Redesigning a minibinder against a DUF1858 domain-containing protein

The target is a DUF1858 domain-containing protein from candidate division Zixibacteria.

Target sequence: MTNITKDMTIGEILAKCPNAGPVIQKYFHGGCWHCPAIKMETLEMGAQLHGHDVNKIIAELTALVRDGNA

Starting binder: SEEEAVIRFIREIIRFFEENADEETVRVLRRNARNMIRFVREQENEREALEEIFAFFKRVAKKAGLDEEELEEEFRRLVREMR

Here is the predicted structure of the unmutated complex.
């Protein structure tokens, strides 16, 4: 069961949905994908640090997971 | 134990934000604290994990407009006390 919630870390999202990368990069451009921070930074925290609405990001990620199901 | 020292370290740094940052930032940091503790538990090198956590806190402080030098002094004091 793959539900995207604001409490998930960015690393958890990428591990569960490898195709999430473009959406993550779109909202968090300039982010460090090799940094351990993605393993501890929640989607909510990242959204706040970058000034985005976390609910919008969740909607895009959820749609991607459902459309890209394989 | 080293895990208890790490938890205390994270709590003390969050306390710095409690005293200096807005309530929304503090609330999100507290919610993020469990992930930080889990992150340290998963790392082989706790010292490197603490440095990564501190780098994260510095990014939060910068975004919140807080004194990064004061935060760094707090970090160094806490690391000394963890012995």
């Amino acid at each position: 069961m793959t539900n995207i919630t604001k409490d998930m870390t960015i690393g958890e999202i990428l591990a569960k949905c490898p195709n999430a990368g473009p959406v993550i990069q779109k909202y968090f451009h300039g982010g460090c994908w090799h940094c351990p921070a993605i393993k501890m930074e929640t989607l909510e925290m990242g959204a706040q640090l970058h000034g985005h609405d976390v609910n919008k990001i969740i909607a895009e990620l959820t749609a991607l997971v459902r459309d890209g199901n394989a | 134990s080293e895990e208890e020292a790490v938890i205390r370290f994270i709590r003390e740094i969050i306390r710095f934000f409690e005293e200096n940052a807005d309530e929304e930032t503090v609330r999100v940091l507290r919610r993020n604290a469990r992930n930080m503790i889990r992150f340290v538990r998963e790392q082989e090198n706790e010292r490197e994990a603490l440095e990564e956590i501190f780098a994260f806190f510095k990014r939060v402080a910068k975004k919140a407009g807080l004194d990064e030098e004061e935060l760094e002094e707090e970090f160094r004091r806490l690391v000394r006390e963890m012995r």

All structures and binding outcomes here are computed predictions, not laboratory measurements.

The first trial is F39Y/E52I. Binder Phe39, on helix 2, rests against target Pro36 and Met40, while Glu52, on helix 3, only grazes Met40. With F39Y/E52I, predicted binding comes out stronger than for the starting design. Tyr39 meets target Lys39 and Met40, and Ile52 takes over Pro36, so the pair probably covers this largely nonpolar patch better. This design becomes the incumbent, the best so far, on which further replacements are made.

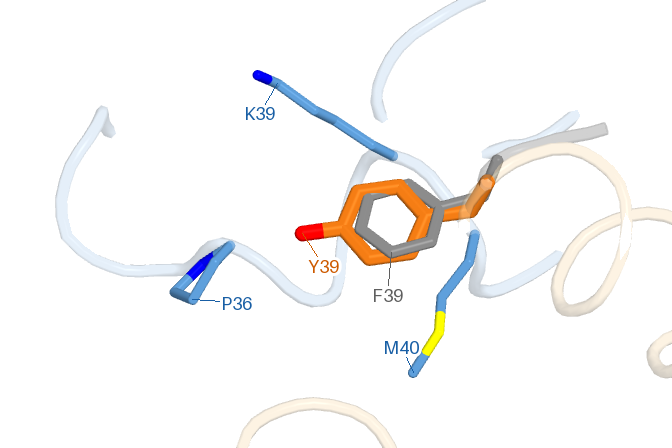
F39Y beside target Pro36, Lys39 and Met40, with the old side chain gray, the new one orange and target residues blue. Only one of the repeated predictions is pictured each time, with dashes for its possible hydrogen bonds; the text follows the consensus of the predictions, so the two can differ.

Next is N32R/I52L. Binder Asn32, on helix 2, hydrogen-bonds to target Thr42 and to the backbone of Met40 and Thr42; Ile52 touches Pro36. The predicted effect is a far looser hold. No reliable binding arrangement emerges, perhaps because arginine is too long to reproduce asparagine's hydrogen bonds.

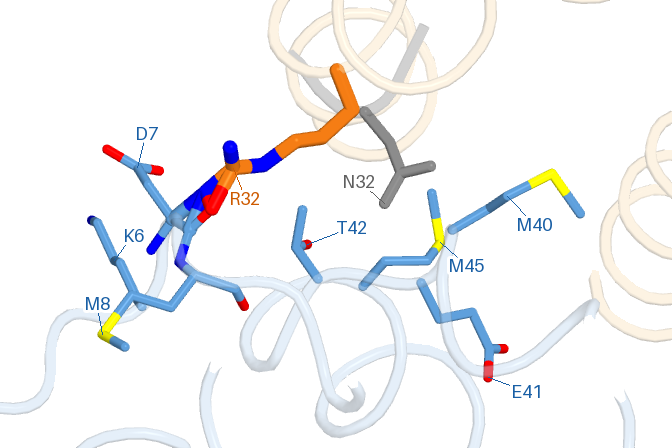
N32R near target Met40, Thr42 and Met45.

N35H/F56Q/R59L replaces binder Asn35, which touches target Thr9 and Met40; Phe56, which lies against Met40, Glu41 and Met45; and Arg59, which forms a salt bridge with Glu41. Predicted binding is essentially untouched, so the incumbent stays. His35 hydrogen-bonds to the target's Asp7 backbone and Gln56 to Glu41, possibly offsetting the lost salt bridge.

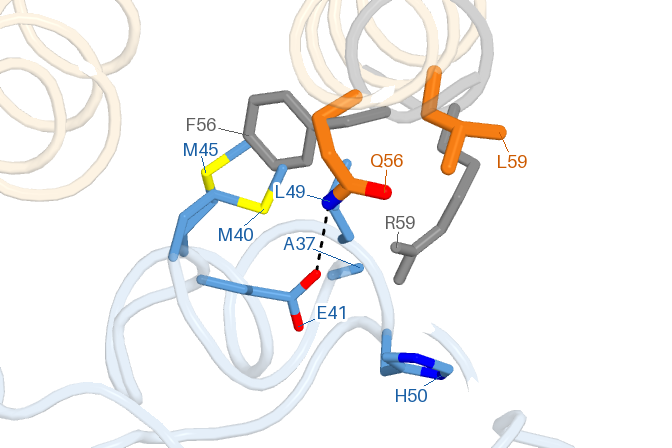
F56Q/R59L near target Ala37, Met40, Glu41 and Leu49.

In L29A/V60Y, the outgoing binder residues are Leu29, which brushes target Met45, and Val60, which sits against Met45 and Leu49. One would expect this variant to bind far more weakly than the incumbent. Its placement is uncertain, but tyrosine may be too bulky for valine's space.

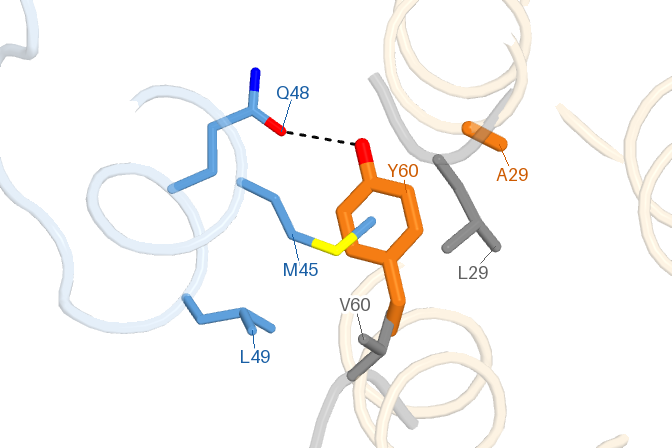
L29A/V60Y near target Met45, Gln48 and Leu49.

N32D/I53V/V60R alters the binder's hydrogen-bonding Asn32, along with Ile53, against target Met40, and Val60, against Met45 and Leu49. Together they give a severely compromised predicted affinity. No dependable complex is modelled. Aspartate lacks asparagine's hydrogen-bond donor and arginine brings charge to a nonpolar contact, so either could be responsible.

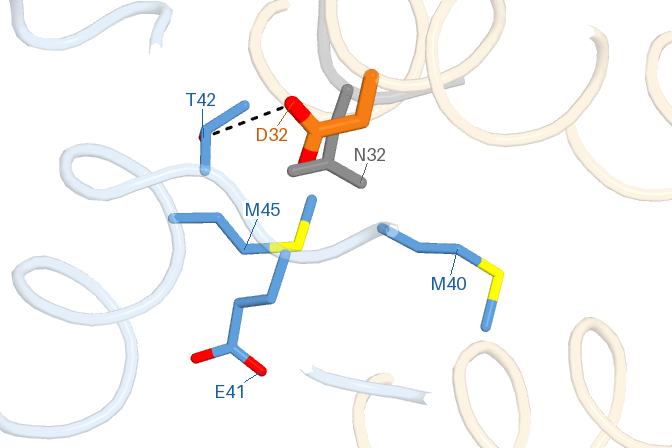
N32D near target Met40, Glu41, Thr42 and Met45.

R27P/R59K/K63M follows. Binder Arg27 has no lasting target contact, Arg59 pairs with target Glu41, and Lys63 leans on Leu49. With these replacements, computed binding comes out stronger, and all three are kept. Lys59 retains the salt bridge and packs against Glu41, while Met63 reaches both Leu49 and His50 of the target. Pro27 makes no lasting contact either, so better packing along helix 3 is a plausible, though unisolated, cause.

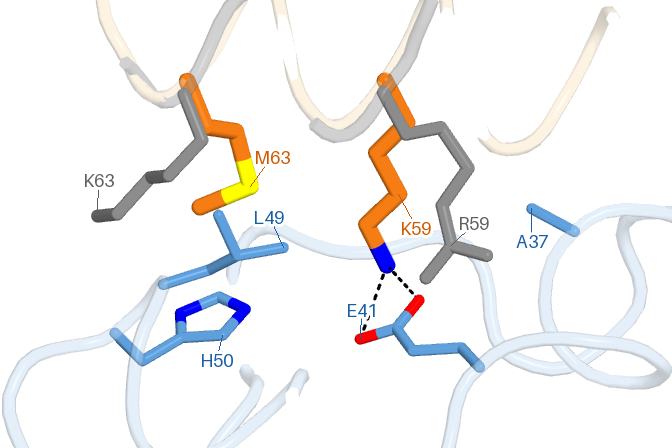
R59K/K63M near target Glu41, Leu49 and His50, with the old binder laid onto the new pose.

L29R/I53P replaces binder Leu29 and Ile53, which now touch target Met45 and Met40, respectively. The modelled hold becomes much looser. The binder finds no convincing position: proline probably disrupts helix 3, and arginine may be a poor partner for methionine.

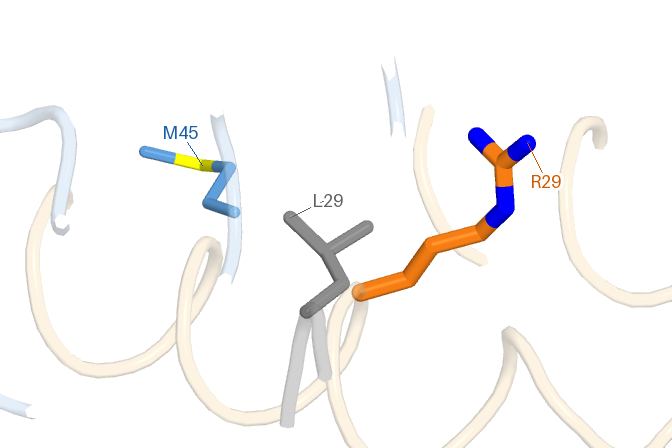
L29R beside target Met45.

N35V/I53A acts on binder Asn35, now hydrogen-bonded to the target's Asp7 backbone, and on Ile53, against Met40. If these replacements were made, binding would be expected to improve, and both are carried forward. Val35 trades the hydrogen bond for contact with target Thr42, Ala53 still reaches Met40, and binder Glu48 gains a salt bridge to target Lys39. The smaller Ala53 may let the surfaces settle together.

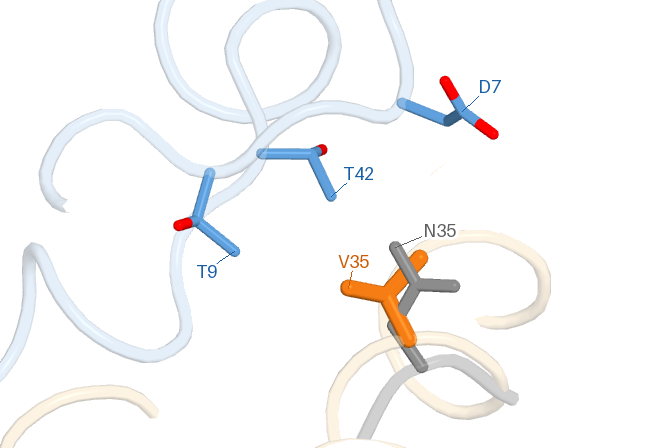
N35V near target Asp7, Thr9 and Thr42.

In E24K/I52A, binder Glu24 starts out skimming target Gln48, and Ile52 touching Pro36, Lys39 and Met40. One would expect the variant to bind about as tightly as the incumbent, which stays. Lys24 remains peripheral and Ala52 keeps Pro36 and Met40, suggesting that position 52 needs little bulk.

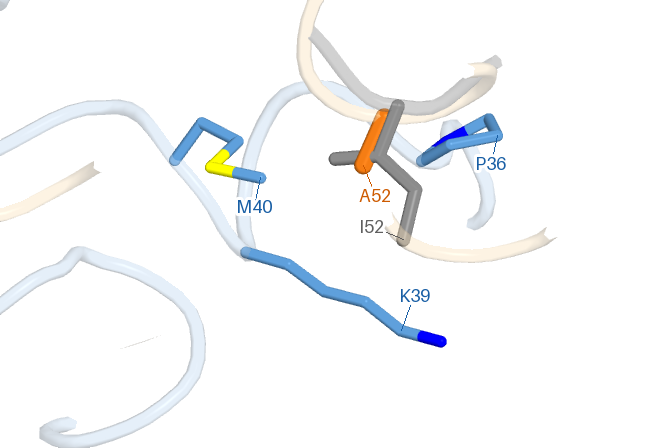
I52A near target Pro36, Lys39 and Met40.

Y39N/A49S exchanges binder Tyr39, lying against target Lys39 and Met40, and Ala49, at the fringe of Met40. Predicted affinity is roughly conserved, and neither replacement is kept. Asn39 hydrogen-bonds to the backbone of target Lys39, which may compensate for the lost ring.

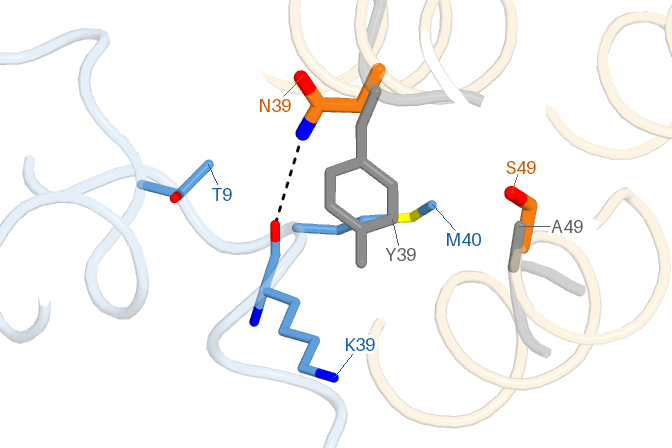
Y39N/A49S near target Thr9, Lys39 and Met40.

Y39F/E48K/M63V revisits binder Tyr39, together with Glu48, the partner of target Lys39, and Met63, against Leu49 and His50. Modelled binding comes out about equal, leaving the incumbent in place. Phe39 preserves the ring's contacts, Val63 keeps only Leu49, and Lys48 faces a like charge on target Lys39. That salt bridge therefore seems to contribute little.

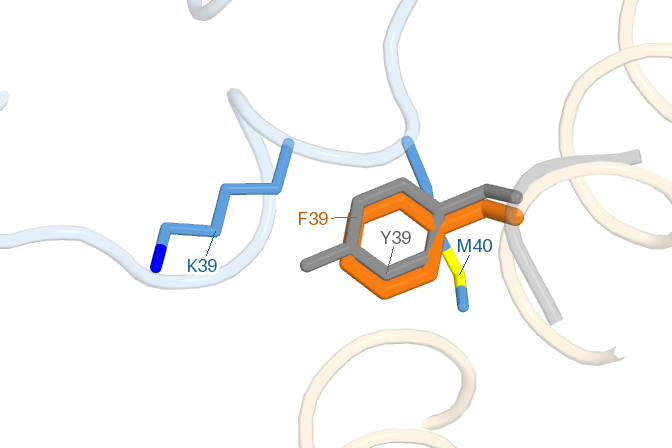
Y39F beside target Lys39 and Met40.

T25L/V28Y/I52M changes binder Thr25, barely reaching target Met45 and Gln48; Val28, against Glu44, Met45 and Gln48; and Ile52, against Pro36, Lys39 and Met40. The predicted hold is neither clearly tighter nor looser, so the incumbent stands. Leu25 meets Met45, Tyr28 hydrogen-bonds to Gln48, and Met52 keeps isoleucine's partners. Contacts lost between target Lys39 and binder Tyr39 and Glu48 may cancel any gain.

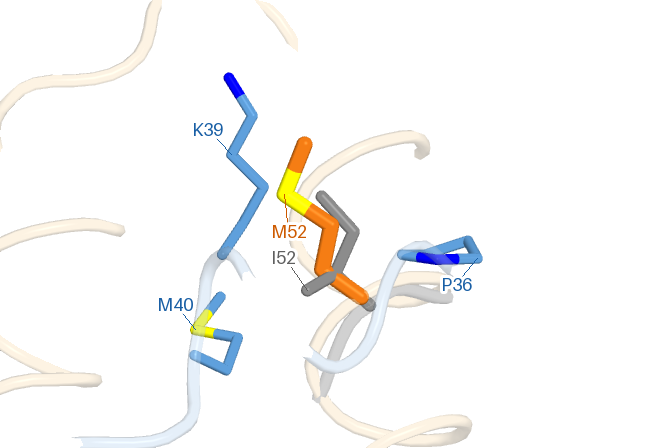
I52M near target Pro36, Lys39 and Met40.

T25I/V28P returns to binder Thr25 and Val28, opposite target Glu44, Met45 and Gln48. If it were made, binding would be expected to stay much the same, and it is not adopted. Ile25 touches Gln48, and Pro28 keeps Glu44 and Gln48. Proline may be tolerated here because it lies near the start of helix 2.

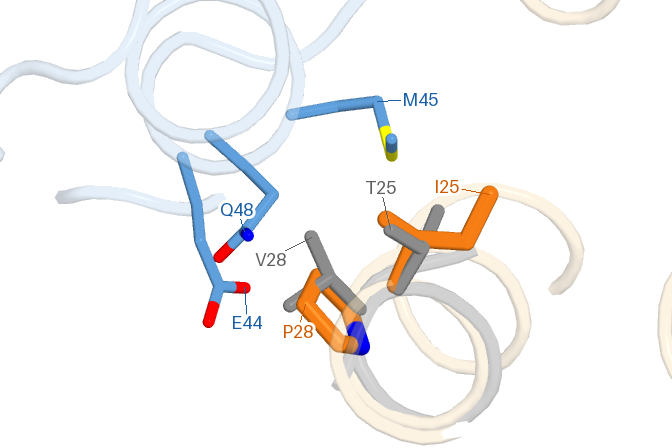
T25I/V28P near target Glu44, Met45 and Gln48.

V28A/N32S/A49L shortens binder Val28, against target Glu44, Met45 and Gln48, and Asn32, bonded to Met40 and Thr42, while enlarging Ala49 beside Met40. One would expect far weaker binding than for the incumbent. Leu49 gains contact with Met40, but Ala28 and Ser32 scarcely reach the target. Losing Asn32's hydrogen bonds is the likeliest cause.

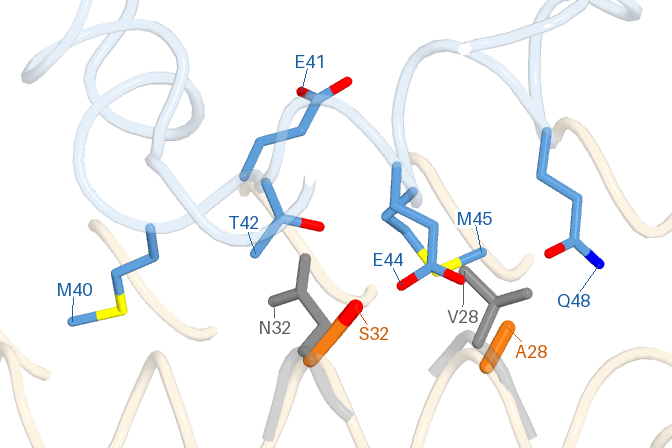
V28A/N32S near target Met40, Thr42, Met45 and Gln48.

T25S/M36R/A53F replaces the binder's peripheral Thr25, plus Met36 and Ala53, which both touch target Met40. The resulting predicted affinity is badly compromised. No trustworthy arrangement is found; added charge and bulk may leave Met40 without a suitable place to sit.

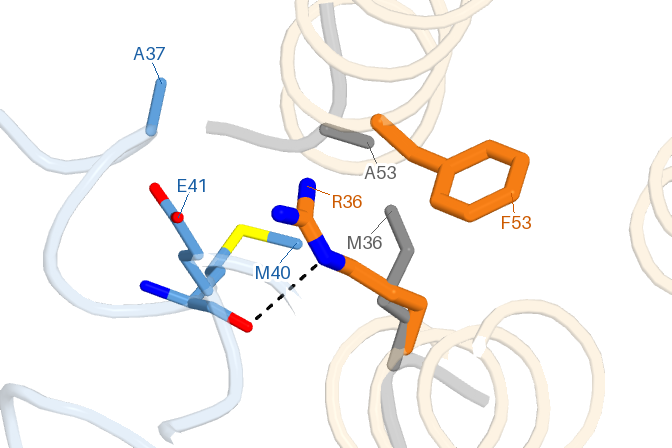
M36R/A53F near target Ala37, Met40 and Glu41.

E2R/F56L changes binder Glu2, on helix 1 with no persistent target contact, and Phe56, now against target Ala37, Glu41 and Met45. With E2R/F56L, predicted binding comes out stronger, and both are kept. Leu56 retains Ala37 and Glu41 and swaps Met45 for Met40. Leucine may fit better there, although Arg2, still without a steady partner, could contribute indirectly.

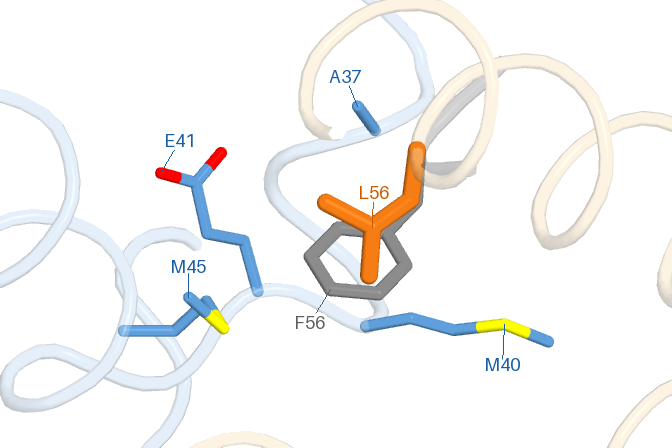
F56L near target Ala37, Met40, Glu41 and Met45.

This design, carrying E2R/R27P/N35V/F39Y/E52I/I53A/F56L/R59K/K63M, is the overall best. It is predicted to bind far better than the start, with a confidently modelled interface.

Final binder: SREEAVIRFIREIIRFFEENADEETVPVLRRNARVMIRYVREQENEREALEIAFALFKKVAKMAGLDEEELEEEFRRLVREMR

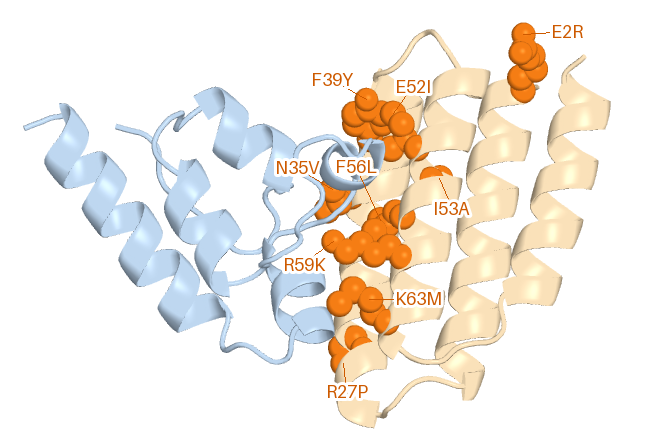
The final complex, with the target pale blue, the binder pale orange and side chains that differ from the start as orange spheres.

For this target, the predictions favor a binder whose helices 2 and 3 surround a polar anchor with mostly nonpolar side chains of modest size. Because replacements always came in groups, the role of each position is an inference. The anchor is Asn32, hydrogen-bonded to target Met40 and Thr42; every variant lacking it fares far worse. Binder Met36, Tyr39, Ile52, Ala53 and Leu56 enclose target Met40, Val28 and Leu29 cover Met45, and Val60 and Met63 cover Leu49. Positive side chains at binder positions 31 and 59 complement target Glu44 and Glu41.

Binder positions 24, 39 and 48 appear permissive, and position 52 accepts nonpolar residues from alanine to methionine. The predictions favor keeping Asn32 and avoiding arginine at 29, 36 or 60, aromatic bulk at 53 or 60, and proline within helix 3.